The target is CsgE, a curli production assembly/transport component from Aliidiomarina, and the binder is a helical miniprotein of 92 residues.

Target sequence: MFTGRRSPAKWLFILFLLAPALIPGTASSQSSDIELSGLVLDRTITRFGKDFFFYYTSYWRDIPDTEGLTVVIHEQVYPQAGTRLWVEIEQETIFQTYFGRRHSDVKKVAEQAILISLDRVADLKARAVADSILQQLQ

Starting design: SEAVERVFSLIEELAEGPKGKSIEEVKEEVREIVEENPEDAENILFAGLYYAKAVKVLLMEFGEYTEEIIEAIDKFLQFAIEQLLKIYRKRQ

Structure prediction before any mutation:
Amino acid sequence: MFTGRRSPAKWLFILFLLAPALIPGTASSQSSDIELSGLVLDRTITRFGKDFFFYYTSYWRDIPDTEGLTVVIHEQVYPQAGTRLWVEIEQETIFQTYFGRRHSDVKKVAEQAILISLDRVADLKARAVADSILQQLQ
Amino acid sequence: SEAVERVFSLIEELAEGPKGKSIEEVKEEVREIVEENPEDAENILFAGLYYAKAVKVLLMEFGEYTEEIIEAIDKFLQFAIEQLLKIYRKRQ
């Protein structure tokens, strides 16, 4: 008989088994000069784009579990209309912005891109682990 | 880590809906855990972010959720990301 709180204890117990796999940086190197982070490819052409790439990569290397992921930062200049900048992770555009000749806040634009990048990396990790568990239950 | 396990428990209580903890209660407790463990704050917040997303996927797959539960988890996800950005800003 089911009584008391309706806790989904069965699937929560499964999540308890997940916990070690979800801890970032568990496979850290003790004395390596090489960091195992995903690639950030620079396809920018403007000063704003180069500054964006600098700030973005300074944030990106702090994000755990990015090895095997590829980021590409693109620009397209539209004369008289400004510049489109966009970020792809694993060939999917996750962030885009438009700017003119004046851009006083490139660091904040990179912060916005990193917020969305964080969400995407976490989503990829969580989906992979959840899918693995769902397979085991079948 | 003990701090990560505490955050995981808070997310589980958040996922219990009205019978568990409210989003505001969970946010406050996570802030305290992060403040108590400043050297691990980033790792704690990432683990929470990953765990909350995994919880959301599984709740939806098993059909054991309400809109209120999903909304609470989405608020936690946004909170965790905002807390991580605060850490990164201080490093800059």

The binder's third helix lies across a largely nonpolar target surface running from Trp11 to Pro24 and from Leu118 to Leu134. Its fourth helix meets the target around Tyr59, Asp62, Glu111 and Leu115. Every structure and binding effect described here is a computed prediction, and none has been measured. Each variant is compared with its parent, the best design up to that point.

What does V57I do to a third-helix valine that touches the target's Arg127 and Ala130?

Predicted affinity increases, and this variant becomes the parent. Isoleucine keeps both contacts and adds the target's Ala126, so its extra carbon probably fills a small gap between the helices.

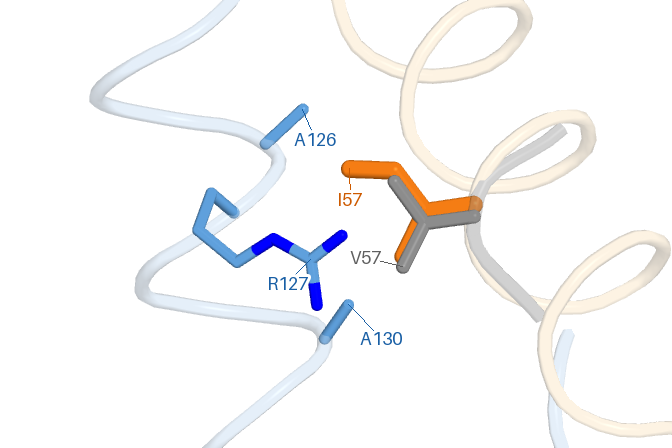
V57I beside the target's Ala126, Arg127 and Ala130, with the old side chain gray, the new one orange and target residues blue. Each close-up shows one of several predicted models, with close polar atoms joined by dashes; some don't hold up in repeat predictions, and the text doesn't count them.

How do S22T and E61F fare, when the binder's loop residue Ser22 has no lasting target contact and its Glu61 rests against the target's Leu134?

The pair increases predicted affinity, and both mutations are carried forward. Thr22 stays off the interface, while Phe61 meets the same leucine. A nonpolar ring plausibly suits that neighbor better than a carboxylate, though neither mutation is tested alone.

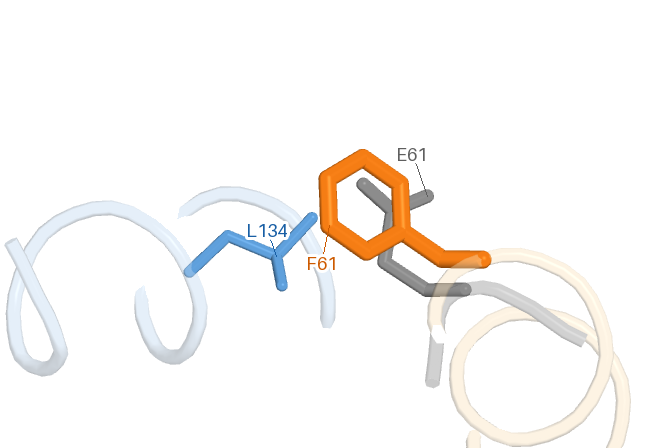
E61F with the target's Leu134.

What about Y50F with K53Q? The binder's Tyr50 lies among the target's Leu22, Pro24, Ala122 and Lys125 and hydrogen-bonds to Asp65, while its Lys53 forms salt bridges with Asp119 and Asp123.

Predicted affinity decreases. Phe50 has no hydroxyl to offer Asp65, and neutral Gln53 replaces the salt bridges with a hydrogen bond to Asp119. Either loss could be responsible.

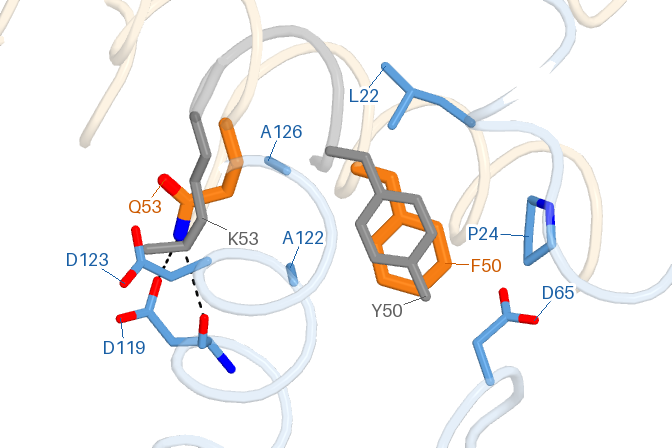
Y50F and K53Q among target residues including Asp65, Asp119 and Asp123.

What happens with A15V, at a first-helix position that makes no consistent contact with the target?

Predicted affinity is essentially unchanged, and the parent stays. Valine also finds no lasting partner, which probably explains the lack of effect.

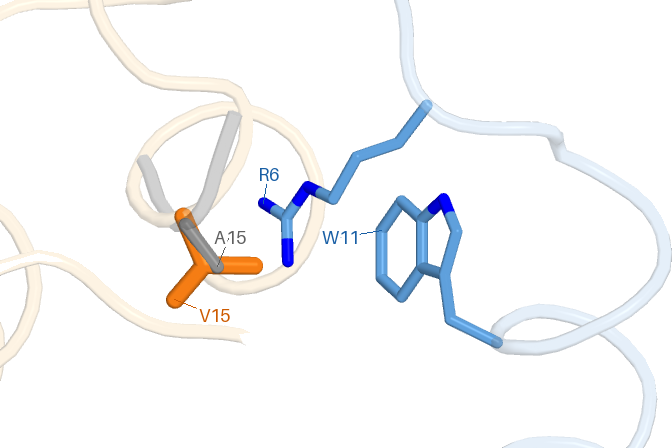
A15V with the target's Arg6 and Trp11.

The binder's Leu58 sits among the target's Trp11, Ala130, Ile133 and Leu134, so what follows from L58A?

The result is a decrease in predicted affinity. Alanine touches only the target's Phe13, and probably leaves the hydrophobic cluster underfilled with little to compensate.

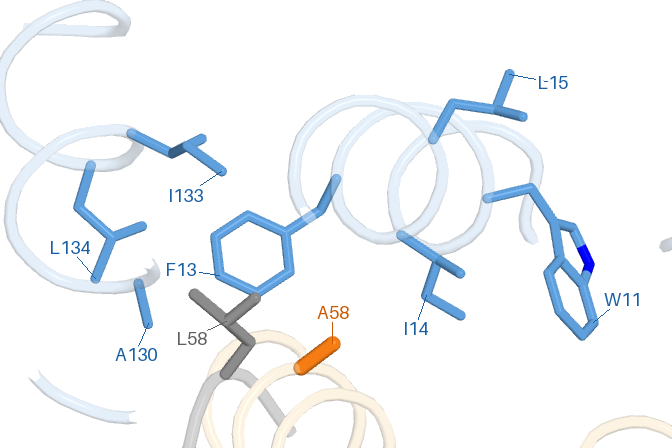
L58A among target residues including Trp11, Phe13, Ile133 and Leu134.

What if L49H replaces a leucine lying against the target's Ala122, while K53S replaces the lysine paired with Asp119 and Asp123?

Predicted affinity decreases sharply. His49 keeps the Ala122 contact and hydrogen-bonds to Asp119, but Ser53 merely grazes the target's Ala126. The missing salt bridges are a likely cause, although the histidine may contribute.

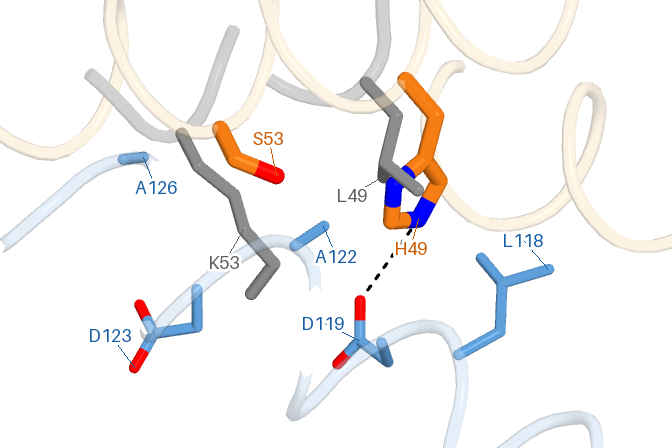
K53S and L49H near the target's Asp119, Ala122, Asp123 and Ala126.

How does L58R, in the cluster around the target's Trp11 and Leu134, combine with I81V, at a fourth-helix site touching the target's Leu115, Leu118 and Asp119?

Predicted affinity holds about steady, and the parent is kept. Arg58 leaves the cluster for the target's Phe13, and Val81 retains the two leucines. The binder also settles differently, with its Glu64 forming a salt bridge to the target's Lys10. Such new contacts may offset those lost.

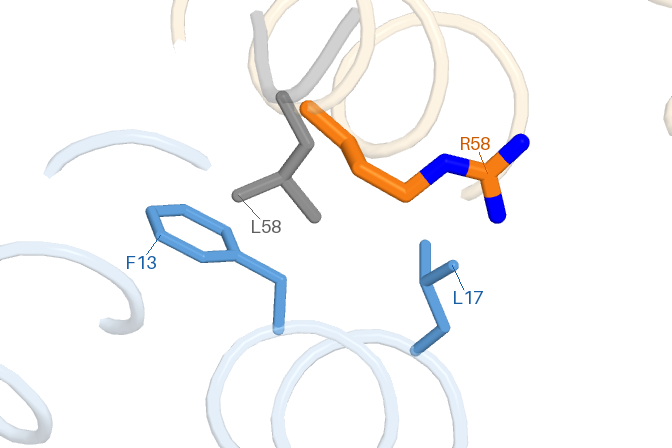
L58R with the target's Phe13 and Leu17, the old binder overlaid on the new pose.

What comes of K53L, at the lysine bridging the target's two aspartates, together with Q92M, at the terminal glutamine that hydrogen-bonds to the target's Ser58 and touches Tyr59?

There is a large decrease in predicted affinity. Leu53 touches only the target's Ala122 and Ala126, and Met92 lies against its Tyr55, Tyr59 and Lys107. Both sites give up polar bonds, which the nonpolar contacts apparently cannot replace.

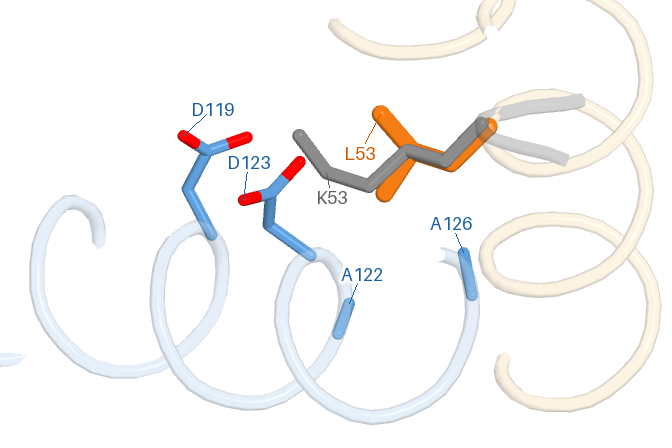
K53L beside the target's Asp119, Ala122, Asp123 and Ala126.

How does K53R alone fare at this site, where lysine pairs with the target's Asp119 and Asp123 and also touches Ala122 and Ala126?

Predicted affinity decreases. Arginine keeps both salt bridges but loses Ala122, and the binder's Tyr51 and Ala54 part from the target's Leu22 and Leu15, respectively. Charge seems not to be enough, and the broader guanidinium group may disturb how the helix sits.

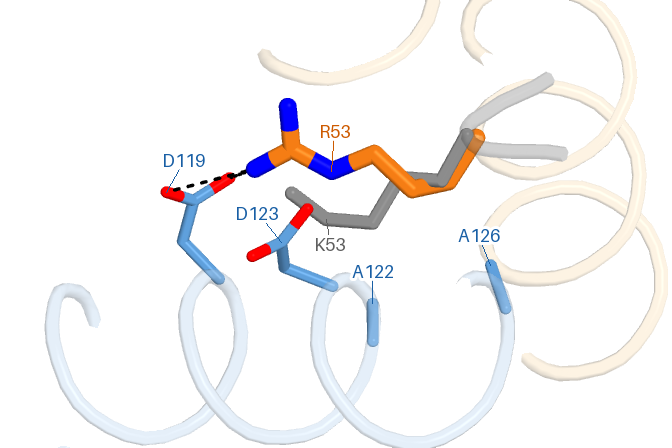
K53R with the target's Asp119, Ala122, Asp123 and Ala126.

What is the effect of I57F, where isoleucine meets the target's Ala126, Arg127 and Ala130?

This mutation decreases predicted affinity. The ring keeps Ala130 and reaches the target's Leu134, but leaves Ala126 and Arg127. It is probably too bulky for the spot that isoleucine occupies.

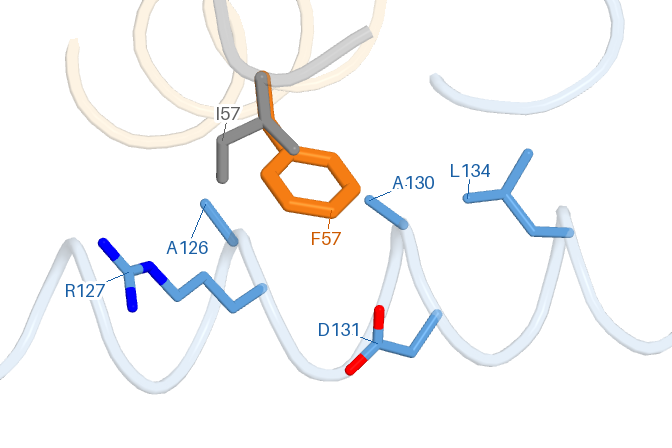
I57F along the target's Ala126, Arg127, Ala130, Asp131 and Leu134.

What about E12R and A47S, given that the binder's Glu12 touches the target's Leu12 and its Ala47 touches Ile23?

Together they decrease predicted affinity. Arg12 has no stable partner, and Ser47 only brushes the target's Ile23 and Pro24. Both sites lose nonpolar contact, so either could account for the result.

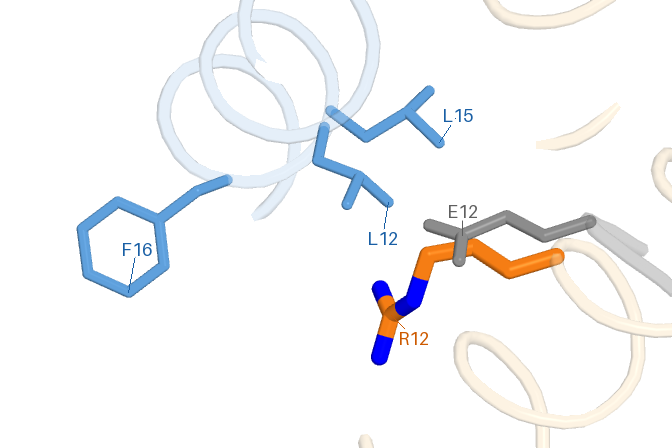
E12R near the target's Leu12, Leu15 and Phe16.

The binder's Leu49 touches the target's Ala122, and its Ile81 touches Leu115, Leu118 and Asp119. What do L49F and I81M do there?

Predicted affinity decreases. Phe49 spreads onto Leu118 and Asp119, while Met81 keeps only Leu115. The binder's Tyr50 loses its hydrogen bond, and its Glu42 comes close to the target's like-charged Asp62. The repacking may therefore cost more than the ring gains.

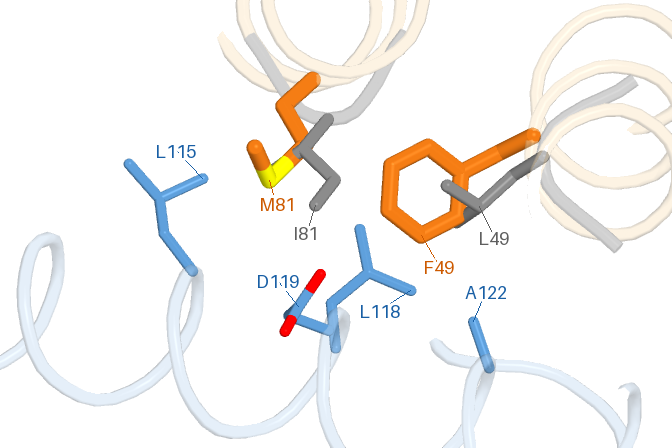
I81M and L49F with the target's Leu115, Leu118, Asp119 and Ala122.

What happens when I57V restores the starting residue beside the target's Ala126, Arg127 and Ala130, and R91M replaces an arginine salt-bridged to the target's Asp62?

The combination decreases predicted affinity. Val57 reaches only Ala130, and Met91 touches Asp62 without a charge to pair with it. The earlier gain from V57I suggests that the reversal explains at least part of the loss.

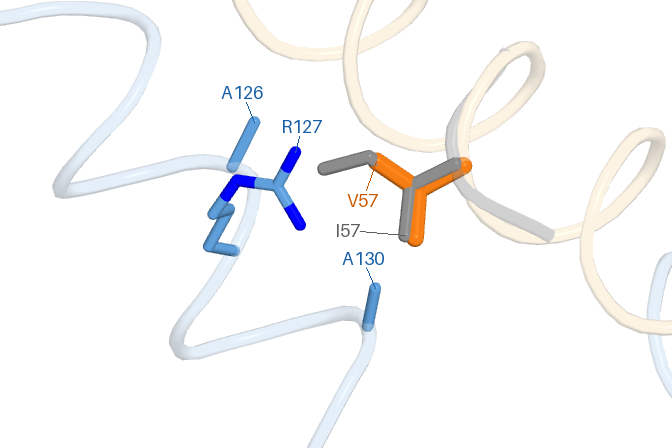
I57V beside the target's Ala126, Arg127 and Ala130.

How do A47Y and Q92Y fare, replacing the alanine next to the target's Ile23 and the glutamine bonded to its Ser58?

A decrease in predicted affinity follows. Tyr47 meets the target's Pro24 and Pro64, while Tyr92 trades the Ser58 bond for a backbone hydrogen bond to the target's Lys107. The binder moves, and its Phe46 and Tyr50 both leave Pro24, perhaps displaced by the ring at 47.

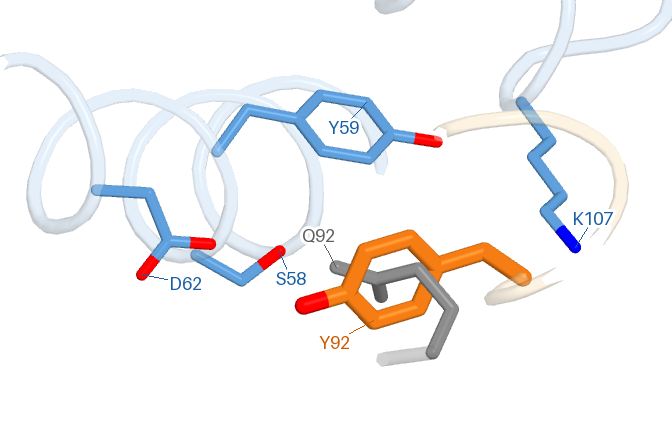
Q92Y with the target's Ser58, Tyr59, Asp62 and Lys107.

What about E12V, at the glutamate touching the target's Leu12, paired with I69D, at a fourth-helix isoleucine with no regular target contact?

Predicted affinity decreases. Val12 makes no lasting contact, while Asp69 gains salt bridges to the target's Arg5 and Arg6. These may not make up for nonpolar contacts lost elsewhere, including that between the binder's Phe62 and the target's Leu137.

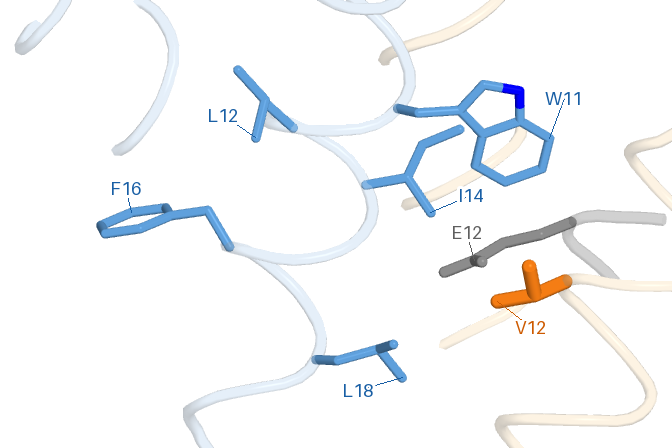
E12V near target residues including Trp11, Leu12 and Phe16.

What do A47N and L49F do, at positions that touch the target's Ile23 and Ala122, respectively?

Predicted affinity decreases steeply. Asn47 only skims the target's Ile23 and Lys125, and Phe49 adds Asp119. The binder is repositioned, with its Phe46 leaving the target's Pro24 and its Tyr50 leaving Leu22. Either larger side chain could be unseating the helix.

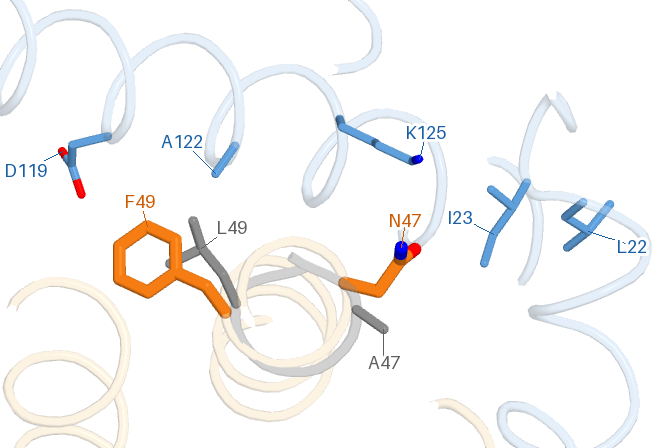
L49F and A47N among the target's Leu22, Ile23, Asp119, Ala122 and Lys125.

How does I57L, beside the target's Ala126, Arg127 and Ala130, combine with Y88V, at a tyrosine that lies against the target's Tyr59 and Asp62 and hydrogen-bonds to the latter's backbone?

This variant decreases predicted affinity. Leu57 keeps all three partners, whereas Val88 retains only Tyr59. That points toward the loss of the tyrosine, though leucine's different shape could also matter.

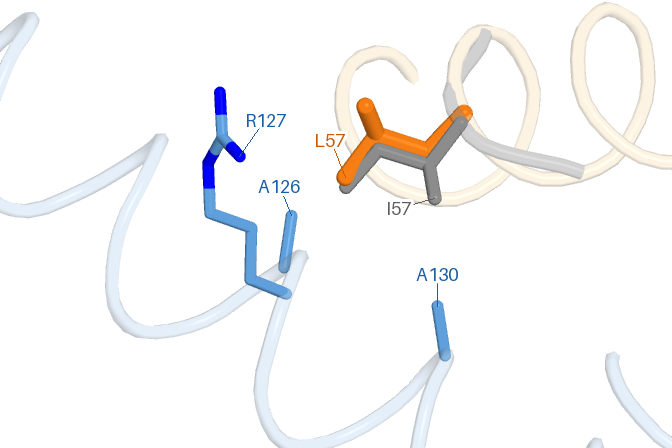
I57L with the target's Ala126, Arg127 and Ala130.

What follows from F8L and F46I, where the binder's Phe8 touches the target's Ala19 and its Phe46 touches Pro24, Pro64 and Leu118?

Predicted affinity increases, and the variant becomes the parent. Leu8 keeps Ala19 and adds the target's Phe16. Ile46 keeps both prolines, while the binder's Leu49 picks up Leu118. The binder's Glu5 and Asn43 also gain contacts, suggesting that one or both smaller side chains let the surfaces fit more closely.

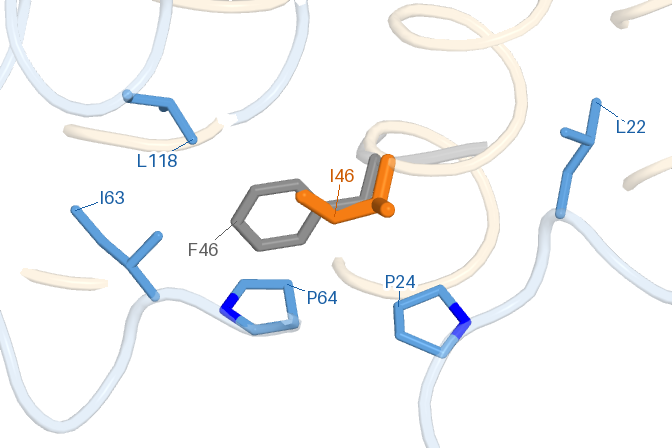
F46I among the target's Leu22, Pro24, Ile63, Pro64 and Leu118.

What does K53L do by itself in this parent, where the lysine still bridges the target's Asp119 and Asp123?

It decreases predicted affinity. Leucine keeps the target's Ala122 and Ala126 but loses both aspartates. With no other contacts changing, the lost charge pairing is the likely reason.

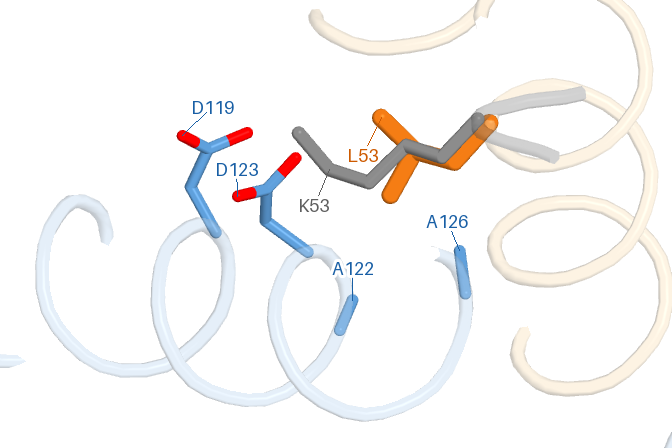
K53L with the target's Asp119, Ala122, Asp123 and Ala126.

The best design overall carries F8L, S22T, F46I, V57I and E61F. Its predicted affinity is far higher than that of the starting design, and its interface is modelled with confidence.

Final design: SEAVERVLSLIEELAEGPKGKTIEEVKEEVREIVEENPEDAENILIAGLYYAKAVKILLMFFGEYTEEIIEAIDKFLQFAIEQLLKIYRKRQ

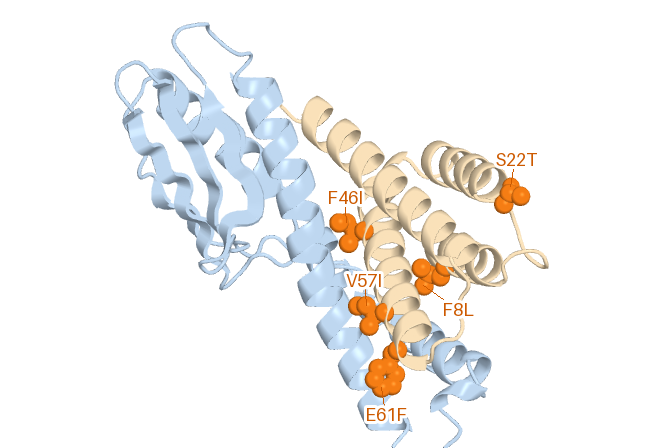
The whole final complex, with the target pale blue, the binder pale orange and side chains that differ from the start as orange spheres.

For this target, the predictions favor a closely fitted, mostly nonpolar third helix anchored by Lys53 against the target's Asp119 and Asp123. Even arginine does less well there. Binder position 57 is best served by isoleucine, over valine or phenylalanine, and Leu58 fills the cluster around the target's Trp11 and Leu134 better than alanine does. Phe61 beside that cluster and the aliphatic Leu8 and Ile46 are also favored, though each was tested only with another mutation.

Paired mutations likewise support keeping the binder's Tyr50 for the target's Asp65, Tyr88 and Arg91 for the region around Asp62, and Gln92 for Ser58. They argue against enlarging the binder's Ala47 or Leu49, or changing its Glu12. Above all, the predictions discourage removing the charge at 53 and adding bulk or new polar bonds at the expense of existing packing.